# Side-chain replacements in a nanobody designed against arsenate reductase

The target was arsenate reductase: MVVIHHNPDCGTSRNVLNIIKAAGYTPTVIEYLKEGWTKAQLLALFAATNLTPKTALRVSKSPAQELGLLSEDVTEETILEAMLEYPILVNRPIVCSEKGVKLCRPSETVLDLLEKWPEDEFYKEDGERVITTA

The starting nanobody, numbered sequentially rather than by an antibody scheme, was: AVQLQASGGGFVQPGGSLRLSCAASGFTSPNYVIGWFRQAPGKEREFVSFIEWSGGRTYYEDSVKGRFTISRDNSKNTVYLQMNSLRAEDTATYYCAALGHNDVTGLVDTYWGQGTQVTVSS

In silico complex, binder last:
Amino acid sequence: MVVIHHNPDCGTSRNVLNIIKAAGYTPTVIEYLKEGWTKAQLLALFAATNLTPKTALRVSKSPAQELGLLSEDVTEETILEAMLEYPILVNRPIVCSEKGVKLCRPSETVLDLLEKWPEDEFYKEDGERVITTA
Amino acid sequence: AVQLQASGGGFVQPGGSLRLSCAASGFTSPNYVIGWFRQAPGKEREFVSFIEWSGGRTYYEDSVKGRFTISRDNSKNTVYLQMNSLRAEDTATYYCAALGHNDVTGLVDTYWGQGTQVTVSS
């Protein structure tokens, strides 16, 4: 079973979803910007990915700077609480499978979570080739 | 198998203190969080406090900050919740829980212990 926390407006997130589909999976797609996060959910994902709120923080194209989340003084708890209020602050995509949980940046790191890979060469939206098998 | 054994509940007057314990076993990885939810009658189960097992970072619900302290003893595989300045609204069943990746299901799962009752009343 494969779960992706997906942002359809993000190229990396779309590339990861397409790699999963090309490998023959039917993933559970969670649009976290619509569903939001719970505190328990984020803590579990961060523990499983070995991330913290700070290392999982989306800086670009998010309100992170305006909210003061880039300050050296900010606590992990403050960042976590902001992520509950502003779901876009959690970096993407986080993918779960039987092989583990990863923040798949760059997109091809999702292959580490898949037992079967795309049969043919995969191309990202920008034309970059991903080598998926011999 | 993952097992969580909670203890330390009881009856206490407002302003009093209790310490909850949760003994954990059966985990295959240190990459989990462990702590407490609580549930008052007729209410949803709510987050109280959690600690990262490997990293040791702690998290608290706003209503308990400054009053509750979570800690761990790795030699005993046990997590403690020190509850000070208890109020009537802290009355609930407290559930020890652990959250982490399940490599059999592929999901991030919650593992639940049995509840322990905390009652704060004059």

All structures and binding outcomes described here were computed, and none was tested experimentally.

## 1. His101Tyr

His101, in the binder's CDR3, hydrogen-bonded to the backbone of target Ser97 and lay against Gly100 and Val101. Predicted affinity rose with tyrosine, and the variant became the current lead. Tyr101 kept only the contact with target Val101, so the contacts did not explain the gain.

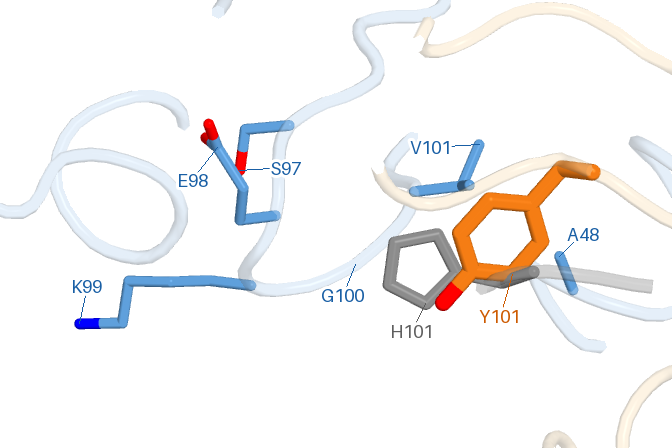
His101Tyr near target Ser97 and Val101, with the old side chain gray, the new one orange and target residues blue. Dashes in these pictures mark polar contacts in a single prediction; a bond that most other predictions lack is treated as absent in the text.

## 2. Val33Leu + Val104Gln + Val108Tyr

Val33 in CDR1 grazed the target helix at Leu43, Ala44 and Ala47. In CDR3, Val104 brushed target Met1, while Val108 rested on target Gln41, Ala44 and Leu45. The variant came out far behind in the prediction and could not be placed reliably. Larger side chains may have crowded the helix, although no single replacement could be blamed.

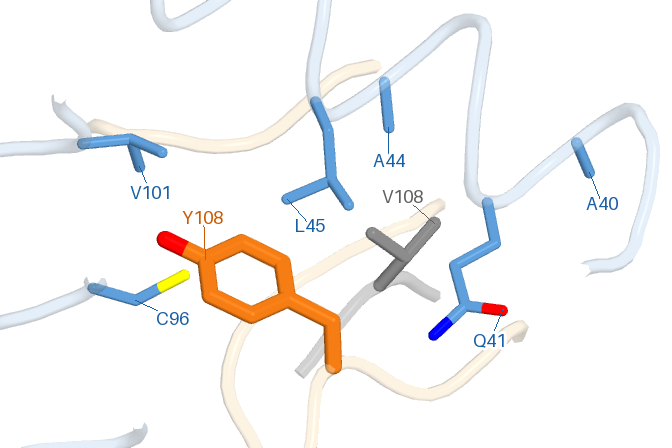
Val108Tyr beside target Gln41, Ala44 and Leu45.

## 3. Phe50Ile + Arg57Asp + Tyr59Arg

In CDR2, Phe50 skimmed target Leu43, Arg57 touched target Thr52 and hydrogen-bonded to the Leu51 backbone, and Tyr59 covered target Leu43, Pro53 and Glu77. Predicted affinity fell sharply, and no dependable binding mode emerged. Both the loss of aromatic surface and the rearranged charges could have contributed.

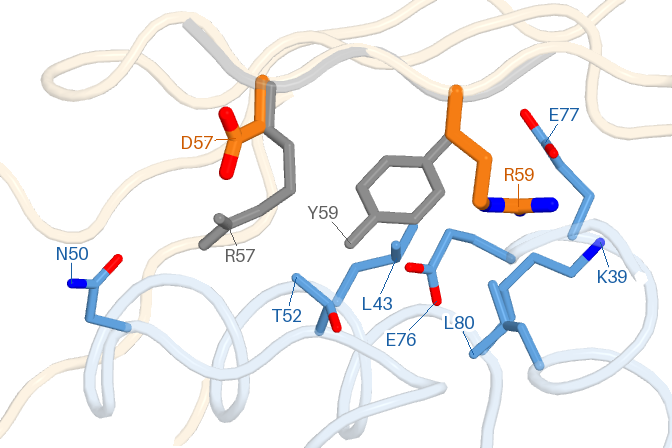
Arg57Asp + Tyr59Arg, superimposed on the earlier design's pose, near target Leu43, Thr52 and Glu77.

## 4. Val33Ile + Phe50Val + Tyr59Ala

These binder positions converged on target Leu43, Val33 and Phe50 loosely and Tyr59 closely. The combination was predicted to be very harmful. Its placement was uncertain, plausibly because shrinking both aromatic residues stripped the hydrophobic cover from that leucine.

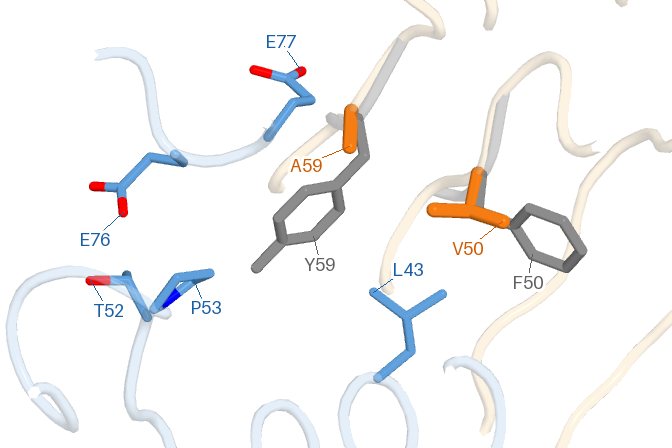
Phe50Val + Tyr59Ala, overlaid on the earlier design's pose, near target Leu43, Pro53 and Glu77.

## 5. Tyr101His + Asp103Tyr + Thr110Glu

Within CDR3, Tyr101 contacted target Val101, Asp103 only just reached target Met1 and Glu98, and Thr110 grazed target Ala40. The variant came out ahead in the prediction, and all three replacements were carried forward.

The restored His101 now nestled among target Ala44, Leu45, Ala48 and Val101, Tyr103 lay against target Ser97 and Glu98, and Glu110 remained peripheral. Binder Val104 and Val108 gained contacts with target Met1 and Ala40, respectively, and the Gly106 backbone hydrogen-bonded to target His5. The loop seemed better seated as a whole, but the individual contributions were not separated.

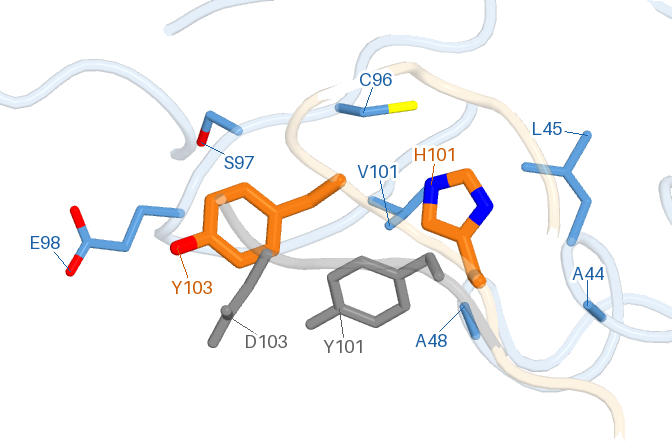
Tyr101His + Asp103Tyr near target Ala44, Leu45, Ser97 and Glu98.

## 6. Arg57Lys

Arg57 of CDR2 leaned on Thr52 in a target loop. Lysine was predicted to destabilize the complex and was not kept. It preserved that contact and the positive charge, yet binder Val104 left target Met1 and Gly106 lost its hydrogen bond to target His5. Charge alone therefore seemed insufficient, and arginine's broader end group may have helped orient the binder.

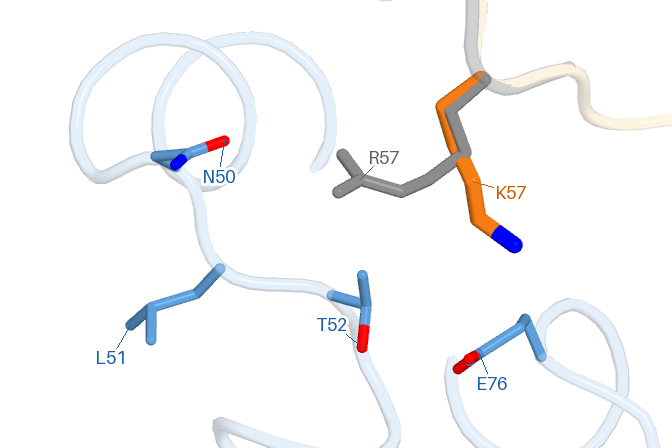
Arg57Lys beside target Leu51 and Thr52.

## 7. Val33Tyr + His101Phe + Tyr103Leu

Val33 skirted the target helix, His101 sat between that helix and target Val101, and Tyr103 met target Ser97 and Glu98. A steep fall in predicted affinity followed. With no trustworthy model of the complex, crowding at position 33 could not be distinguished from the loss of polar groups in CDR3.

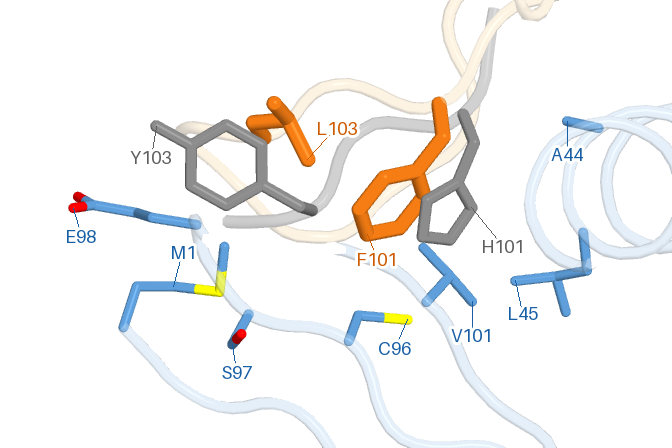
His101Phe + Tyr103Leu near target Leu45, Ser97, Glu98 and Val101.

## 8. Tyr59Thr

Tyr59 of CDR2 spanned target Leu43, Pro53 and Glu77. Threonine alone was predicted to destabilize the complex severely, leaving the binder without a well-defined position. A short, branched side chain probably could not bridge the two target helices as the ring had. This agreed with the combined variants that put arginine or alanine here.

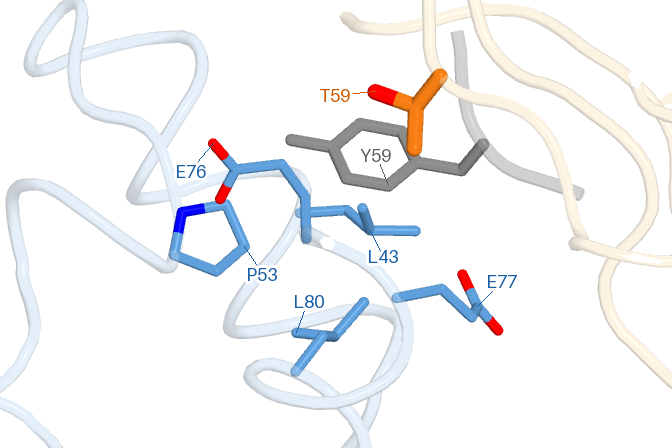
Tyr59Thr facing target Leu43, Pro53 and Glu77.

## 9. Val33Ala

Val33 of CDR1 made only glancing contact with target Leu43, Ala44 and Ala47. Alanine was predicted to be harmless but offered no advantage, so valine stayed. Ala33 settled against target Leu43, while binder His101 lost target Ala48. Valine's additional methyl groups apparently contributed little.

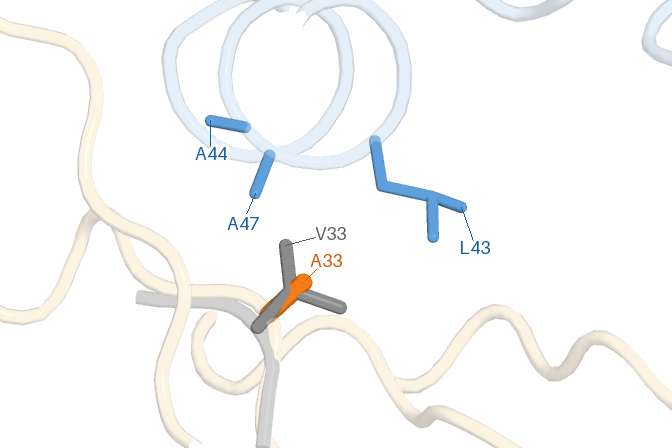
Val33Ala opposite target Leu43, Ala44 and Ala47.

## 10. Asn31Arg + Val33Ile + Gly106Tyr

In CDR1, Asn31 touched target Ala48 and Val33 bordered the same helix, while in CDR3 the Gly106 backbone bonded to target His5. The prediction put this variant far behind the current lead. No reliable arrangement was found, perhaps because every replacement added bulk at the interface.

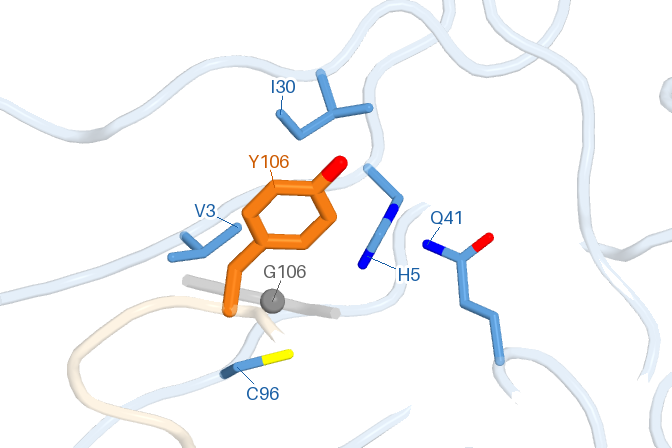
Gly106Tyr, from the combined variant, near target Val3, His5 and Ile30.

## 11. Gly106Tyr

Gly106, whose backbone bonded to His5 on a target strand, was next replaced alone. Predicted affinity fell, and glycine was retained. Tyr106 hydrogen-bonded to the backbone of target Met1 and contacted Met1, Val3, Cys96 and Ser97, but the His5 bond disappeared. Binder Tyr103 shifted from target Ser97 and Glu98 to Gly100 and Val101, and His101 lost target Ala48. The new contacts apparently did not repay the disturbance to the loop.

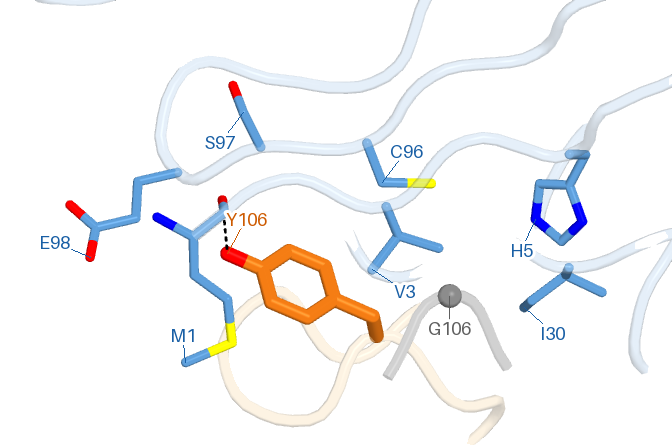
Gly106Tyr among target Met1, Val3, Cys96 and Ser97.

## 12. Tyr103Leu

Tyr103 of CDR3 lay over target Ser97 and Glu98, where a strand gave way to a loop. Leucine was predicted to be strongly harmful. It touched target Glu98 and Gly100, while binder His101 lost target Ala44 and Ala48 and Val104 lost target Met1. A flat ring with a hydroxyl probably suited this polar edge better and supported the neighbouring loop residues.

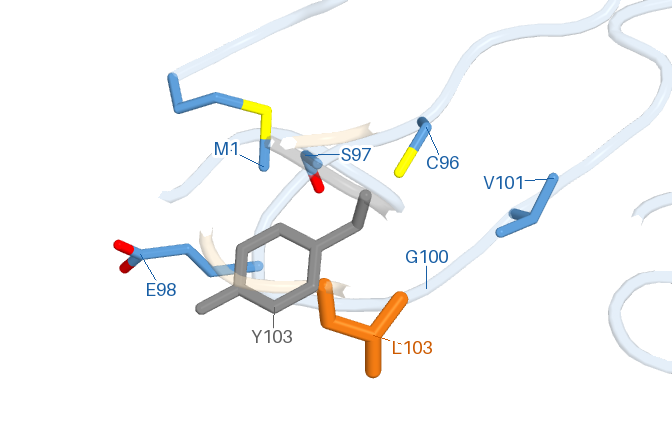
Tyr103Leu near target Ser97, Glu98 and Gly100.

## 13. Arg57Ile

Binder Arg57 still rested against target Thr52. With isoleucine, predicted affinity fell a long way. The Thr52 contact survived, but the bond between binder Gly106 and target His5 was lost, as it had been with lysine. Local contacts did not explain the larger penalty, though isoleucine lacks both the reach and the charge of the basic residues.

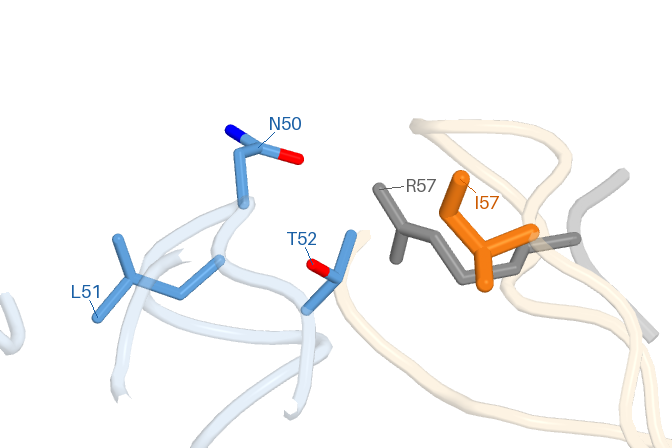
Arg57Ile beside target Asn50, Leu51 and Thr52.

## 14. Glu52Ser + His101Tyr + Tyr103Leu

Glu52 of CDR2 contacted target Ala47. In CDR3, His101 met target Ala44, Leu45, Ala48 and Val101, and Tyr103 covered target Ser97 and Glu98. Together, the replacements were predicted to destabilize the complex greatly.

Ser52 scarcely reached target Ala47, Tyr101 hydrogen-bonded to target His5 and touched Ala44, Leu45 and Cys96, and Leu103 moved to target Gly100. Target Glu77 lost its contact with binder Tyr59 and its salt bridge with framework Lys65, and the Gly106 hydrogen bond also vanished. Since Tyr103Leu was very costly alone, the other replacements could not be judged.

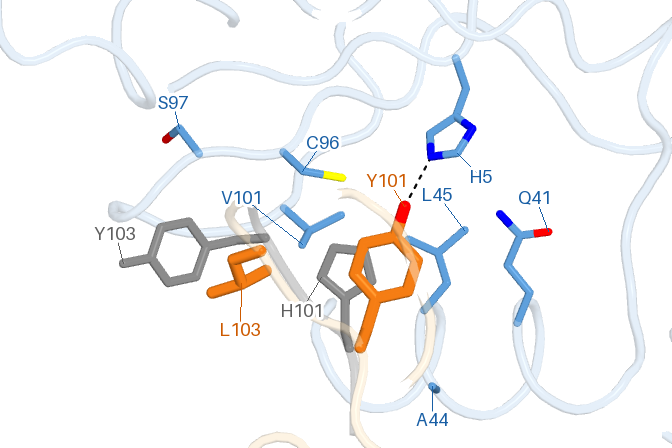
His101Tyr + Tyr103Leu near target His5, Ala44, Leu45 and Cys96.

## 15. Tyr103Val

The ring of binder Tyr103, lying on target Ser97 and Glu98, was exchanged for valine. This variant finished far behind in the prediction. Val103 reached only Ser97, and CDR3 lost its links to target Ala48, Met1 and His5. As with leucine, an aliphatic side chain seemed unable to hold the loop in place.

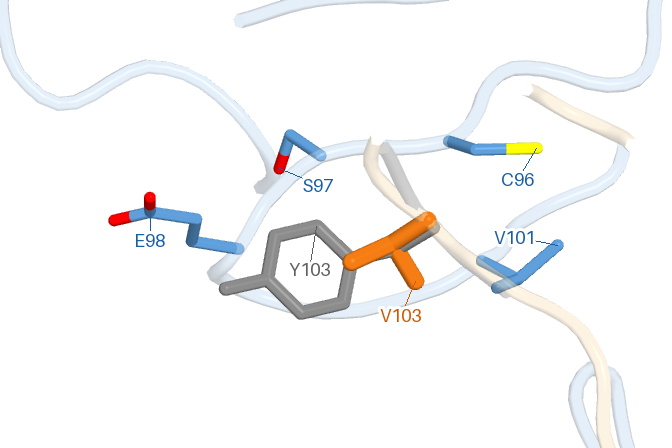
Tyr103Val next to target Ser97 and Glu98.

## 16. Gly100Ile

The binder's Gly100, in CDR3, made marginal contact with target Ala44. Isoleucine was predicted to be helpful, and the variant became the current lead. Ile100 touched Ala44 just as lightly, and binder Asn31 lost target Ala48, so the contacts offered no explanation. Replacing a flexible glycine may have stiffened the loop in a favorable shape.

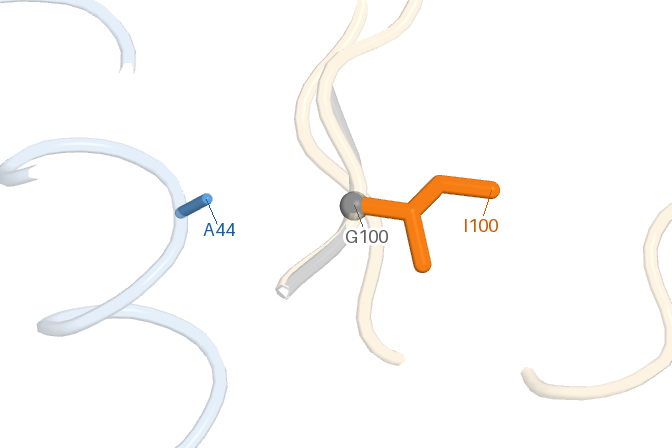
Gly100Ile near target Ala44.

## 17. Gly106Tyr with Ile100 present

In the current lead, the Gly106 backbone still hydrogen-bonded to target His5. Predicted affinity fell markedly with tyrosine, which was not adopted. Tyr106 lay against target Val3, Thr28 and Ile30 without that bond. Binder Val33 took over from Phe50 against target Leu43, and His101 lost target Ala48. The ring again seemed to fit only by displacing other parts of the interface.

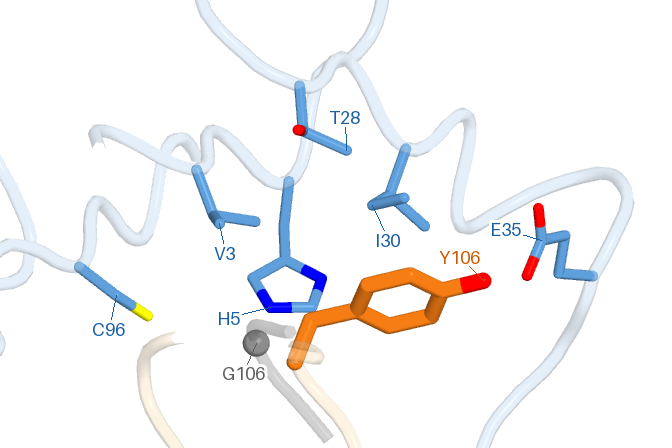
Gly106Tyr near target Val3, His5, Thr28 and Ile30.

## The final design and the target's preferences

Variant 16 ranked best overall, with a confidently modelled interface and a predicted affinity far above that of the start. It differed from the starting nanobody by Gly100Ile + Asp103Tyr + Thr110Glu.

Its sequence was: AVQLQASGGGFVQPGGSLRLSCAASGFTSPNYVIGWFRQAPGKEREFVSFIEWSGGRTYYEDSVKGRFTISRDNSKNTVYLQMNSLRAEDTATYYCAALIHNYVTGLVDEYWGQGTQVTVSS

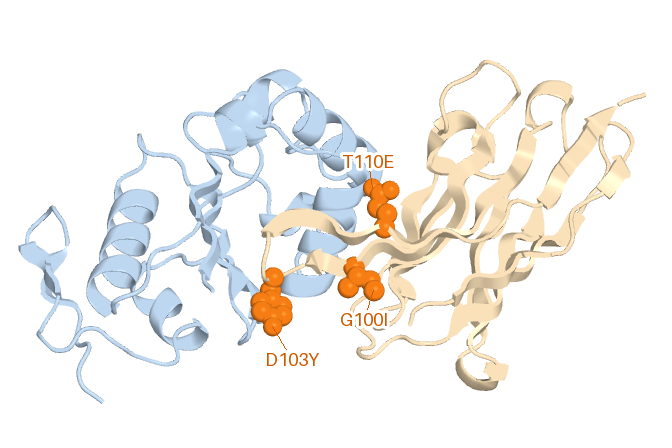
The final complex, with the target pale blue, the binder pale orange and side chains that differ from the start shown as orange spheres.

The predictions favored hydrophobic cover for the target helix around Ala40, Leu43 and Ala44, supplied by binder Phe47, Phe50, Tyr59, Leu99 and Val108. Polar anchors flanked this patch: binder Lys65 and the Tyr60 backbone engaged target Glu77, and the Gly106 backbone engaged target His5. Binder Glu52 rested on target Ala47, and His101 linked the helix to target Val101, although histidine was never shown to outperform tyrosine there.

Single replacements gave the clearest guidance. The predictions favored tyrosine at binder positions 59 and 103, arginine at 57, isoleucine over glycine at 100, and glycine over tyrosine at 106, while position 33 accepted valine or alanine. They disfavored removing either tyrosine ring, treating lysine as equivalent to arginine, and adding bulk at 106 that gained contacts at the expense of the existing fit of CDR3.